The target is a ferredoxin from Geobacteraceae: MTKAPLVDKDVCISCGLCVDNIPDVFRFDDDNKAECFDPNGAAEDVIQSDAIDACPVSCISWSTDPDYLKSFA

The starting binder is an antibody Fv: VH: QVQLVQSGAEVKKPGASVKVSCKASGYTILRDSTHWVRQAPGQGLEWMGRIDPFDGETKYAPRLQDRVTMTRDTSTSTVYMELSSLRSEDTAVYYCARSIGSNYNQPSVWGQGTTVTVSS VL: DVVMTQSPLSLPVTLGQPASISCKSSQSVQNEYGYNWLNWFQQRPGQSPRRLIYKASNRDSGVPDRFSGSGSGTDFTLKISRVEAEDVGVYYCMQTRESPRTFGQGTRLEIK

Structure prediction before any mutation:
Amino acid sequence: MTKAPLVDKDVCISCGLCVDNIPDVFRFDDDNKAECFDPNGAAEDVIQSDAIDACPVSCISWSTDPDYLKSFA
Amino acid sequence: QVQLVQSGAEVKKPGASVKVSCKASGYTILRDSTHWVRQAPGQGLEWMGRIDPFDGETKYAPRLQDRVTMTRDTSTSTVYMELSSLRSEDTAVYYCARSIGSNYNQPSVWGQGTTVTVSS
Amino acid sequence: DVVMTQSPLSLPVTLGQPASISCKSSQSVQNEYGYNWLNWFQQRPGQSPRRLIYKASNRDSGVPDRFSGSGSGTDFTLKISRVEAEDVGVYYCMQTRESPRTFGQGTRLEIK
Repeated sequence: MTKAPLVDKDVCISCGLCVDNIPDVFRFDDDNKAECFDPNGAAEDVIQSDAIDACPVSCISWSTDPDYLKSFA
Repeated sequence: QVQLVQSGAEVKKPGASVKVSCKASGYTILRDSTHWVRQAPGQGLEWMGRIDPFDGETKYAPRLQDRVTMTRDTSTSTVYMELSSLRSEDTAVYYCARSIGSNYNQPSVWGQGTTVTVSS
Repeated sequence: DVVMTQSPLSLPVTLGQPASISCKSSQSVQNEYGYNWLNWFQQRPGQSPRRLIYKASNRDSGVPDRFSGSGSGTDFTLKISRVEAEDVGVYYCMQTRESPRTFGQGTRLEIK
């Protein structure tokens, strides 16, 4: 995979929108912030429209960081 | 399939340190925090802290912050908890656990526990 | 630290009868979006703890439907609709809203 959604946890307000919209991609972490656990759990355009664009504080973006991408293996 | 296997029982004298290992299999420790929880004989559970995925940052219970260190070795999928300046009150079973929080899409898994006895 | 107070601390129950365990927190564990950051754990004799309920009312995978959680804010309840022999153990609530994570004192469930 060449990119994955990344939540800026300092900005995340724990509203649960992305977790509720795409539960196959996003979950709450141990600080109750959203995080991606499986970037392949939905199509990229679904992640864009229903999580990235929908986030009320715009805390989700696409990341290409190799170390981040490797963590999903 | 997912397991956390801990190192064996330890007997220590006051003032010593103990280092307990927690080896994960069936998943990578880069994805989930590892928590440590202890239980003194006949007592309840006390959260000690956690080590986070990716950056390996740690968060400790304030009561233990000066004495506890959590580390990891990603190449062996192993997390370590070290408690220094031991006293008799530290006698407990020490558990490592994955994801004791609110995530429902990952199994919550606990190690088998490691008995640490501190006696004079 | 958020103090979690369970009652009762000892709960003898007849097989097949319901059981109810209360957990109260010293401050709200509910956020402004309605999430209640409260989990329930079971520890059978001689075993490691096991998560039963997360976010107050959601059963973990493999947990029988006779277990249910309810409550909000500061007051939470774990119910077992029909107690079975395998339910013997100690039950803990834990809040995850604030650091450090804190557990209740435990409720020992026994068959009488």

Binder residues carry H: or L: for the heavy or light chain, and target residues have no prefix. Numbering runs sequentially along each chain rather than following an antibody scheme. All structures and binding changes here are computed predictions, not measurements.

The site centres on the stretch from Arg27 to Asn32, where an acidic loop carrying Asp30 and Asp31 meets H:His35, H:Arg50, H:Lys59 and L:Arg101. The light chain's CDR-L1 lies over the Ile13 to Gly16 loop and Phe28, while the heavy chain reaches Arg27, Phe37 and a helical patch of Tyr68, Ser71 and Phe72. Each step is made on the running best and compared with it.

Step 1 changes L: tyrosine 35 to tryptophan and L: tryptophan 37 to threonine. The original tyrosine rests on Gly16 and Phe28 and hydrogen-bonds to Asp20, while the original tryptophan covers Phe28 and Asn32. Think of this pair as a large downgrade to predicted binding. No reliable bound structure emerges, so I can only infer that disturbing the aromatic cover over Phe28 is costly. The starting design stays.

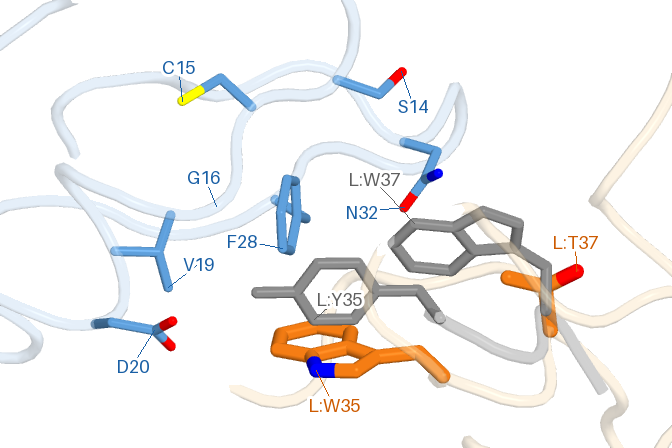
L: tyrosine 35 to tryptophan and L: tryptophan 37 to threonine near Gly16, Asp20, Phe28 and Asn32, with old side chains gray, new ones orange and target residues blue. The close-ups each come from a single predicted structure, whose polar contacts are dashed; the text follows the consensus of the predictions, so the two can differ.

Step 2 changes H: tyrosine 104 to proline, H: asparagine 105 to threonine and L: arginine 101 to lysine. The tyrosine grazes Val19 and Pro23, the asparagine lies against Arg27 and Phe37, and the arginine bonds to the Asp30 backbone and salt-bridges Asp31. The predicted consequence for complex formation is a gain, and all three edits carry forward. L:Lys101 keeps the arginine's interactions, H:Thr105 hydrogen-bonds to Arg27 while staying against Phe37, and H:Pro104 brushes Arg27. The new bond or a stiffer CDR-H3 could be responsible, but the edits cannot be separated.

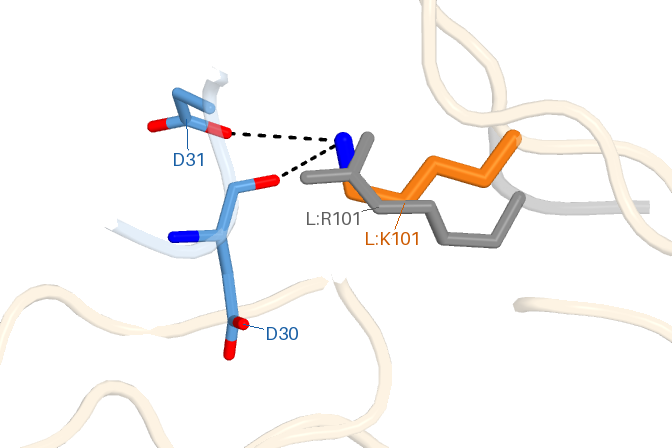
L: arginine 101 to lysine beside Asp30 and Asp31.

Step 3 changes L: tyrosine 33 to phenylalanine and L: arginine 97 to phenylalanine. The tyrosine now sits on Ile13 and Cys15, and the arginine just reaches Asn32. With these edits, the complex is predicted to form more readily, making this the running best. L:Phe33 covers Ile13, Ser14 and Cys15, L:Phe97 remains marginal at Asn32, and H:Lys59 picks up a salt bridge to Asp31. A ring without a hydroxyl may suit this fairly nonpolar loop, though either edit could contribute.

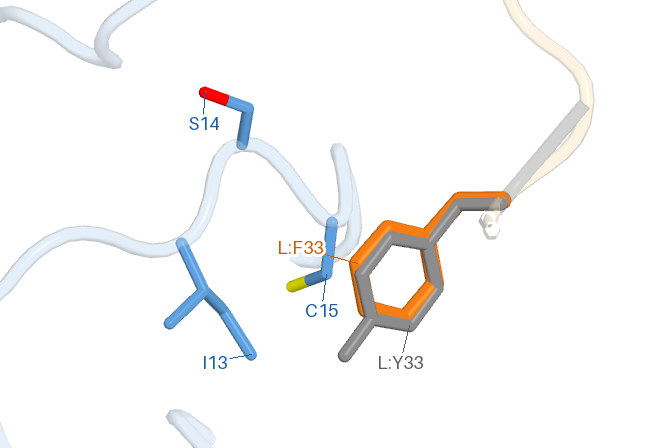
L: tyrosine 33 to phenylalanine against Ile13, Ser14 and Cys15.

Step 4 changes H: threonine 28 to asparagine, H: proline 53 to aspartate and L: phenylalanine 33 to tyrosine. Only the phenylalanine has lasting contacts, along Ile13 to Cys15. Following these edits, the binder is expected to bind more weakly, so they are dropped. L:Tyr33 covers the same loop, and H:Asn28 skims Lys70, Ser71 and Ala73. The salt bridges from H:Asp32 to Arg27 and H:Lys59 to Asp31 disappear, and H:Asp32 approaches the like-charged Asp30, suggesting that the heavy chain sits less comfortably.

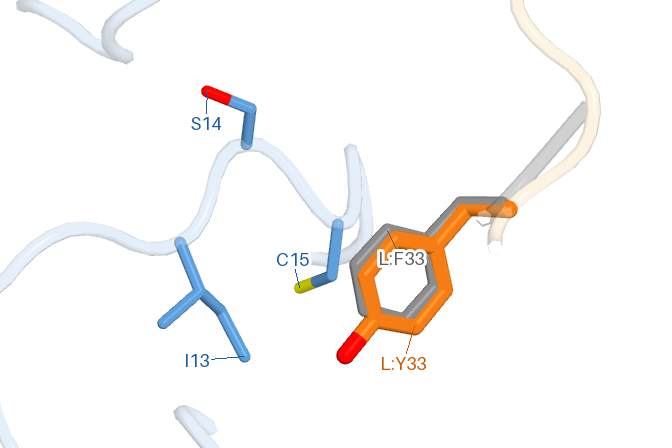
L: phenylalanine 33 to tyrosine beside Ile13, Ser14 and Cys15.

Step 5 takes just H: proline 53 to aspartate, off the contact surface, and L: phenylalanine 33 to tyrosine, on the Ile13 loop. The modelled complex is less tight than that of the running best. The tyrosine keeps the ring's contacts and the aspartate finds no partner, so the contacts do not explain the loss.

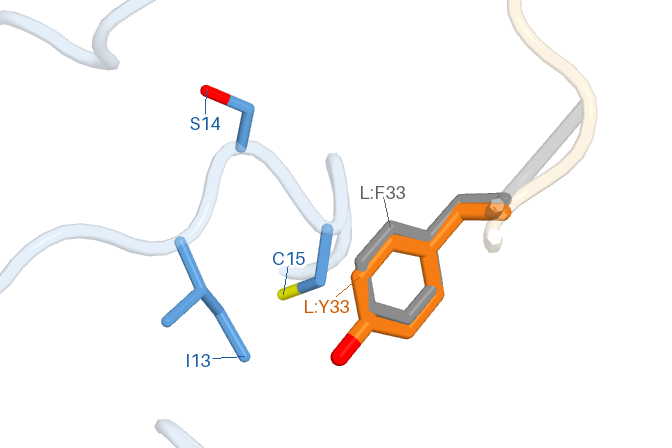
Ile13, Ser14 and Cys15 around the edit of L: phenylalanine 33 to tyrosine.

Step 6 changes H: glutamine 106 to histidine and L: asparagine 31 to arginine. The glutamine grazes Arg27, and the asparagine hydrogen-bonds to the Ser14 backbone. Think of these edits as a downgrade to computed binding. H:His106 settles against Asp30, while L:Arg31 touches Ser14 without the hydrogen bond. A short amide may simply fit that backbone better than a bulky side chain.

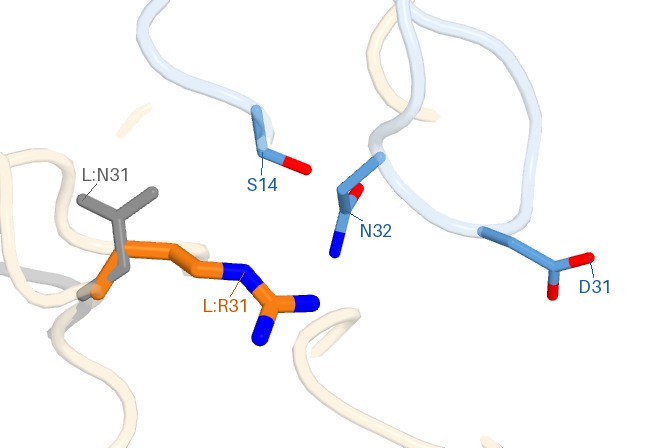
L: asparagine 31 to arginine with target residues Ser14, Asp31 and Asn32.

Step 7 combines H: aspartate 52 to glycine, H: proline 53 to aspartate and L: phenylalanine 33 to tyrosine. Neither heavy-chain residue steadily touches the target, while the phenylalanine spans Ile13 to Cys15. For complex formation, the prediction is a loss. L:Tyr33 no longer rests on Ile13, H:Phe54 leaves Asp67, and H:Asp32 and H:Lys59 lose their salt bridges. A new hydrogen bond from H:Asn103 to Arg27 apparently cannot compensate.

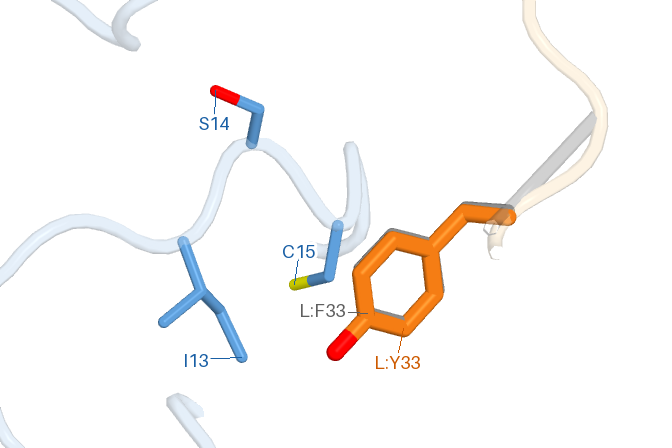
L: phenylalanine 33 to tyrosine at the loop of Ile13, Ser14 and Cys15.

Step 8 changes H: arginine 31 to histidine and H: asparagine 103 to arginine. H:Arg31 lies across Tyr68, Ser71 and Phe72, near the like-charged Lys9, and H:Asn103 leans on Arg27. Upon these edits, the complex is predicted to form about as readily, and the running best stays. Of the helical patch, H:His31 keeps only Phe72. H:Arg103 gains a salt bridge to Glu35 and a backbone bond to Asp30 but brings positive charge beside Arg27. Gains and losses plausibly cancel.

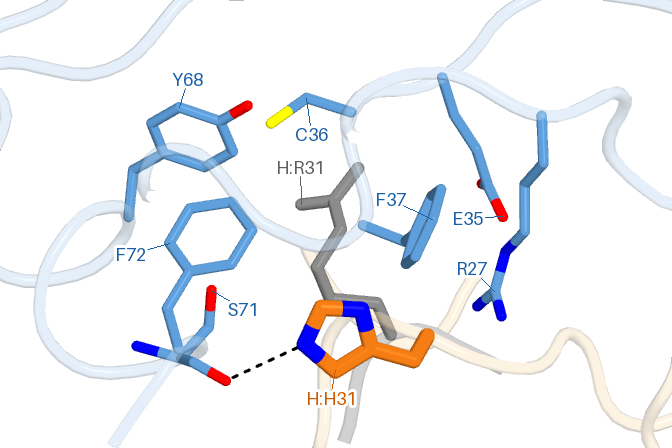
H: arginine 31 to histidine among Arg27, Tyr68, Ser71 and Phe72.

Step 9 changes H: arginine 31 to lysine and L: tryptophan 37 to methionine. The arginine lies on the helical patch, and the tryptophan on Phe28 and Asn32. After these edits, the binder is predicted to bind much more weakly. It cannot be placed on the target with confidence. Since the edits preserve positive charge and hydrophobicity respectively, I suspect that shape matters at one or both positions.

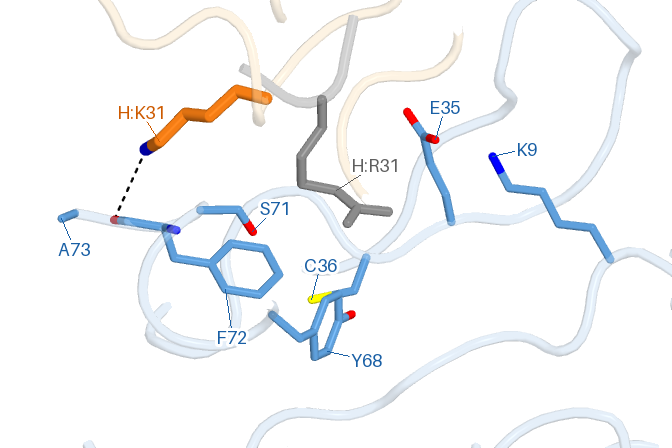
H: arginine 31 to lysine with Lys9, Tyr68, Ser71 and Phe72.

Step 10 changes H: arginine 31 to threonine and H: threonine 105 to glycine, replacing residues that rest on the helical patch and Phe37 respectively. This variant is expected to hold the target less tightly than the running best. H:Thr31 only brushes Arg27 and Ser71, and H:Gly105 makes no lasting contact. The shorter residues probably bury too little surface.

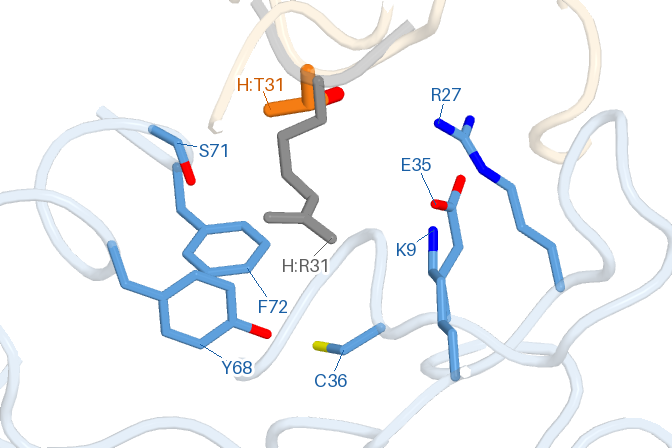
H: arginine 31 to threonine near Arg27, Tyr68, Ser71 and Phe72.

Step 11 changes L: phenylalanine 33 to tyrosine, over Ile13 to Cys15, and L: tryptophan 37 to phenylalanine, over Phe28 and Asn32. Think of the pair as a downgrade to modelled binding. Both new rings keep the same partners, so the contacts offer no clear cause. The cost might lie in burying a hydroxyl or in the smaller ring at L:37.

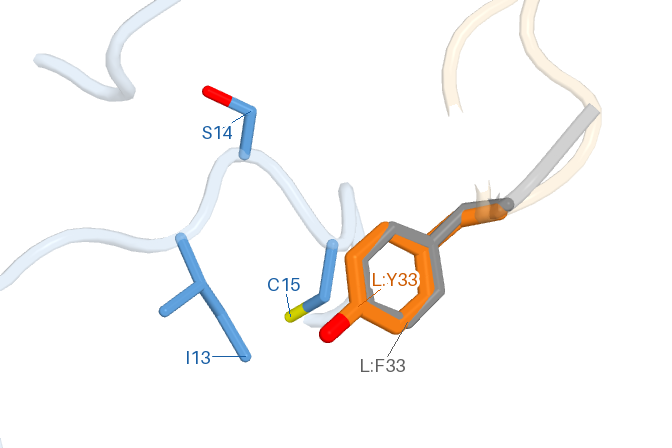
L: phenylalanine 33 to tyrosine facing Ile13, Ser14 and Cys15.

Step 12 changes H: proline 53 to aspartate, H: glutamate 57 to aspartate and L: phenylalanine 33 to tyrosine. Of these, only the phenylalanine consistently meets the target, at the Ile13 loop. The computed effect on complex formation is a loss. The ring contacts persist, but H:Asp32 trades its Arg27 salt bridge for proximity to Asp30, and H:Lys59 releases Asp31. Perhaps the proline supports the heavy-chain loops, although its replacement has always come with L:Tyr33, and step 5 lost ground without breaking these bridges.

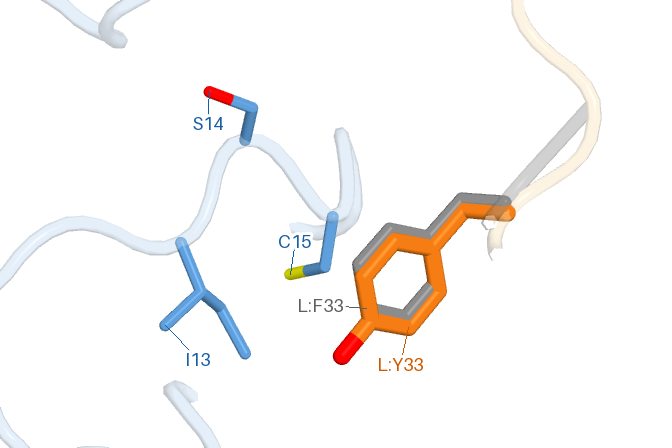
L: phenylalanine 33 to tyrosine alongside Ile13, Ser14 and Cys15.

Step 13 changes H: aspartate 32 to glutamine and L: phenylalanine 33 to leucine. The aspartate salt-bridges Arg27 while lying near the like-charged Glu35, and the phenylalanine covers Ile13 to Cys15. With these edits, the complex is predicted to form far less readily. There is no trustworthy structure to inspect. Glutamine cannot make a salt bridge and leucine lacks a flat ring, and either loss might matter.

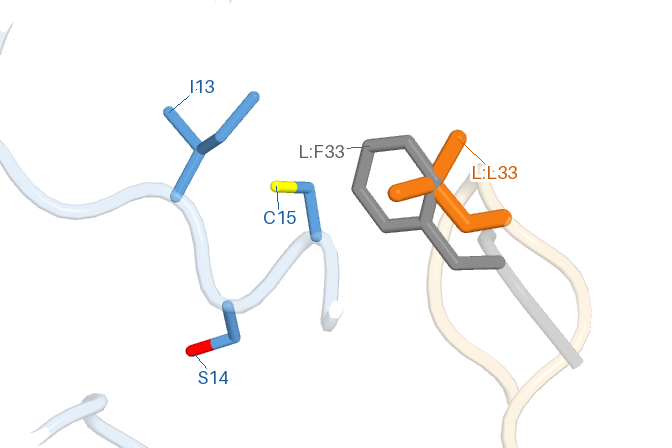
L: phenylalanine 33 to leucine with Ile13, Ser14 and Cys15.

Step 14 changes H: arginine 31 to methionine, L: tyrosine 35 to lysine and L: tryptophan 37 to threonine. The arginine contacts the helical patch, while the rings share Phe28 and between them reach Gly16, Asp20 and Asn32. Following these edits, binding is computed to be far weaker. No convincing bound arrangement appears. As in step 1, both rings on Phe28 are replaced, a likely cause, though losing the arginine may add to it.

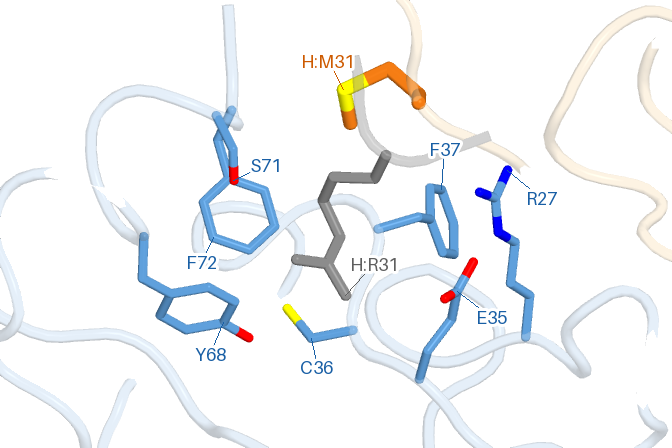
H: arginine 31 to methionine, laid onto the earlier design's pose, near Arg27, Tyr68, Ser71 and Phe72.

Step 15 changes H: asparagine 103 to lysine and L: tryptophan 37 to phenylalanine. The asparagine leans on Arg27, and the tryptophan on Phe28 and Asn32. The predicted complex is looser than that of the running best. H:Lys103 touches Asp29 and salt-bridges Glu35 but sits against the positive Arg27. L:Phe37 loses Phe28, and H:Thr105 leaves the target's Phe37. The smaller ring, shared with step 11, is a reasonable suspect.

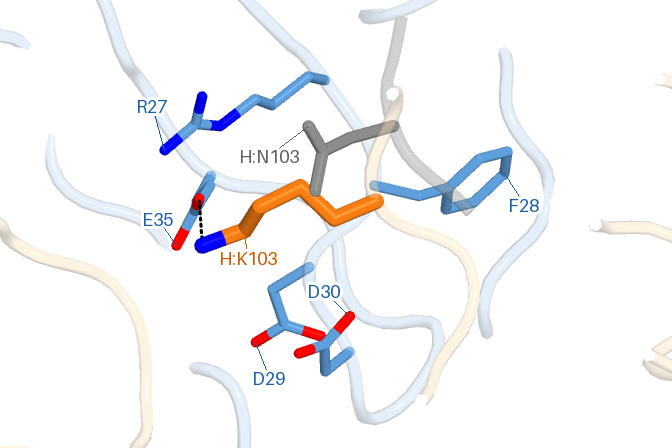
H: asparagine 103 to lysine among Arg27, Asp29, Asp30 and Glu35.

Step 16 changes H: threonine 28 to asparagine and H: aspartate 52 to glycine. Neither old residue has a steady partner on the target. Think of this pair as a large upgrade to predicted binding, and it becomes the running best. H:Asn28 hydrogen-bonds to the Ser71 backbone, while H:Gly52 stays out of contact. The H:Arg31 backbone bonds to Arg27, and those of H:Ile100 and H:Ser102 to Asp30, although H:Lys59 releases Asp31 and H:Thr105 leaves Phe37. The heavy-chain loops seem to seat better. Each edit appeared in an earlier loss, where H:Asp53 and L:Tyr33 may have masked a benefit, or the two may need each other.

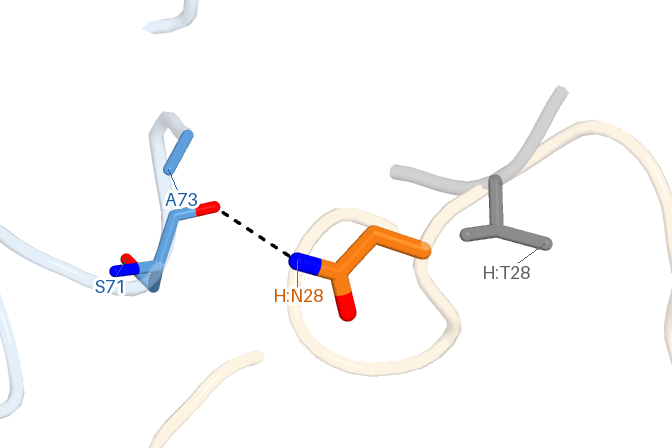
H: threonine 28 to asparagine beside Ser71 and Ala73.

Step 17 changes H: arginine 31 to histidine and L: threonine 96 to asparagine. The arginine now hydrogen-bonds with Arg27, Cys36 and Ser71 and rests on Ser71 and Phe72, while the threonine's backbone bonds to Asn32. The predicted consequence for complex formation is a large loss. H:His31 keeps most partners but loses Cys36, and L:Asn96 actually adds hydrogen bonds to Asp30 and Asn32. These contacts hardly explain so large a drop. Histidine was tolerated in step 8, so either its context there compensated or L:Asn96 fits poorly.

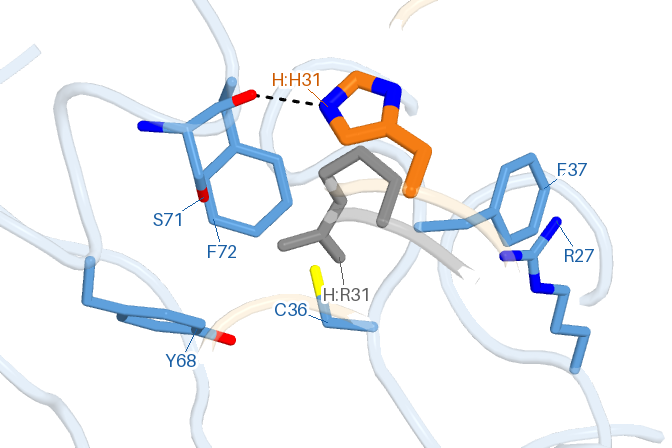
H: arginine 31 to histidine with Arg27, Cys36, Ser71 and Phe72.

Step 18 changes H: glycine 101 to arginine and L: asparagine 31 to tryptophan. The glycine's backbone hydrogen-bonds to Asp30, and the asparagine bonds to the Ser14 backbone. After these edits, the binder is expected to bind much more weakly. Its position on the target is uncertain, but large side chains probably crowd one or both of these close approaches.

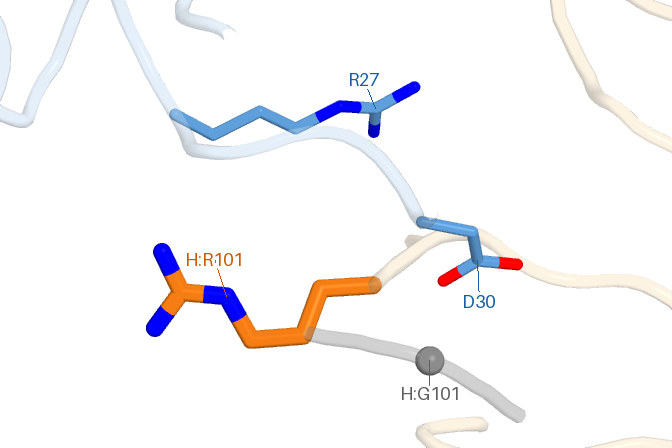
H: glycine 101 to arginine, laid onto the earlier design's pose, near Arg27 and Asp30.

The best design overall comes from step 16 and is predicted to bind far better than the start: VH: QVQLVQSGAEVKKPGASVKVSCKASGYNILRDSTHWVRQAPGQGLEWMGRIGPFDGETKYAPRLQDRVTMTRDTSTSTVYMELSSLRSEDTAVYYCARSIGSNPTQPSVWGQGTTVTVSS VL: DVVMTQSPLSLPVTLGQPASISCKSSQSVQNEFGYNWLNWFQQRPGQSPRRLIYKASNRDSGVPDRFSGSGSGTDFTLKISRVEAEDVGVYYCMQTFESPKTFGQGTRLEIK

It carries H:Asn28, H:Gly52, H:Pro104, H:Thr105, L:Phe33, L:Phe97 and L:Lys101, and its interface is modelled with confidence.

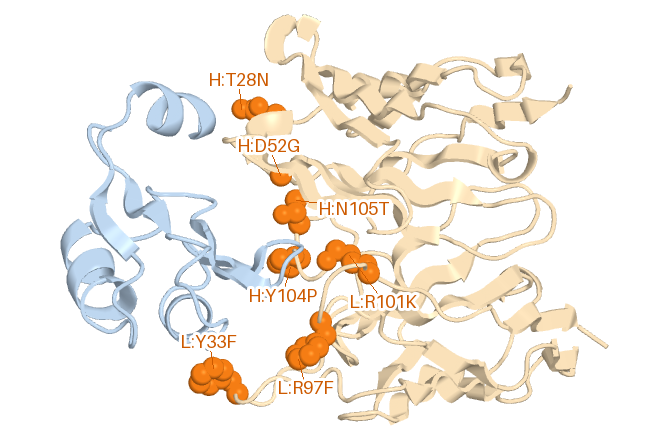
The whole final complex, with the target pale blue, the binder pale orange and side chains that differ from the start as orange spheres.

The predictions favor a binder that surrounds the acidic loop with hydrogen-bond donors and positive charge. Asp30 takes H:His35 and the CDR-H3 backbone from H:Ile100 to H:Asn103, including a compact glycine at H:101, while Asp31 takes H:Arg50 and L:Lys101. Arg27 calls for an acid at H:32, supported by the hydroxyl of H:Thr105. Toward the helix, the favored set is an amide at H:28, a long arginine at H:31 reaching Cys36, Ser71 and Phe72, and a ring at H:54. On the light chain, the preference is for aromatic cover, with L:Phe33 on Ile13 to Cys15 and L:Tyr35 and L:Trp37 on Phe28, flanked by the small polar L:Asn31 and L:Thr96.

The predictions disfavor variants that shrink L:Trp37, put tyrosine or leucine at L:33, neutralize H:Asp32, place aspartate at H:53, or enlarge H:Gly101, L:Asn31 or L:Thr96. Because every step combines edits, these preferences are inferred from combinations rather than established one residue at a time.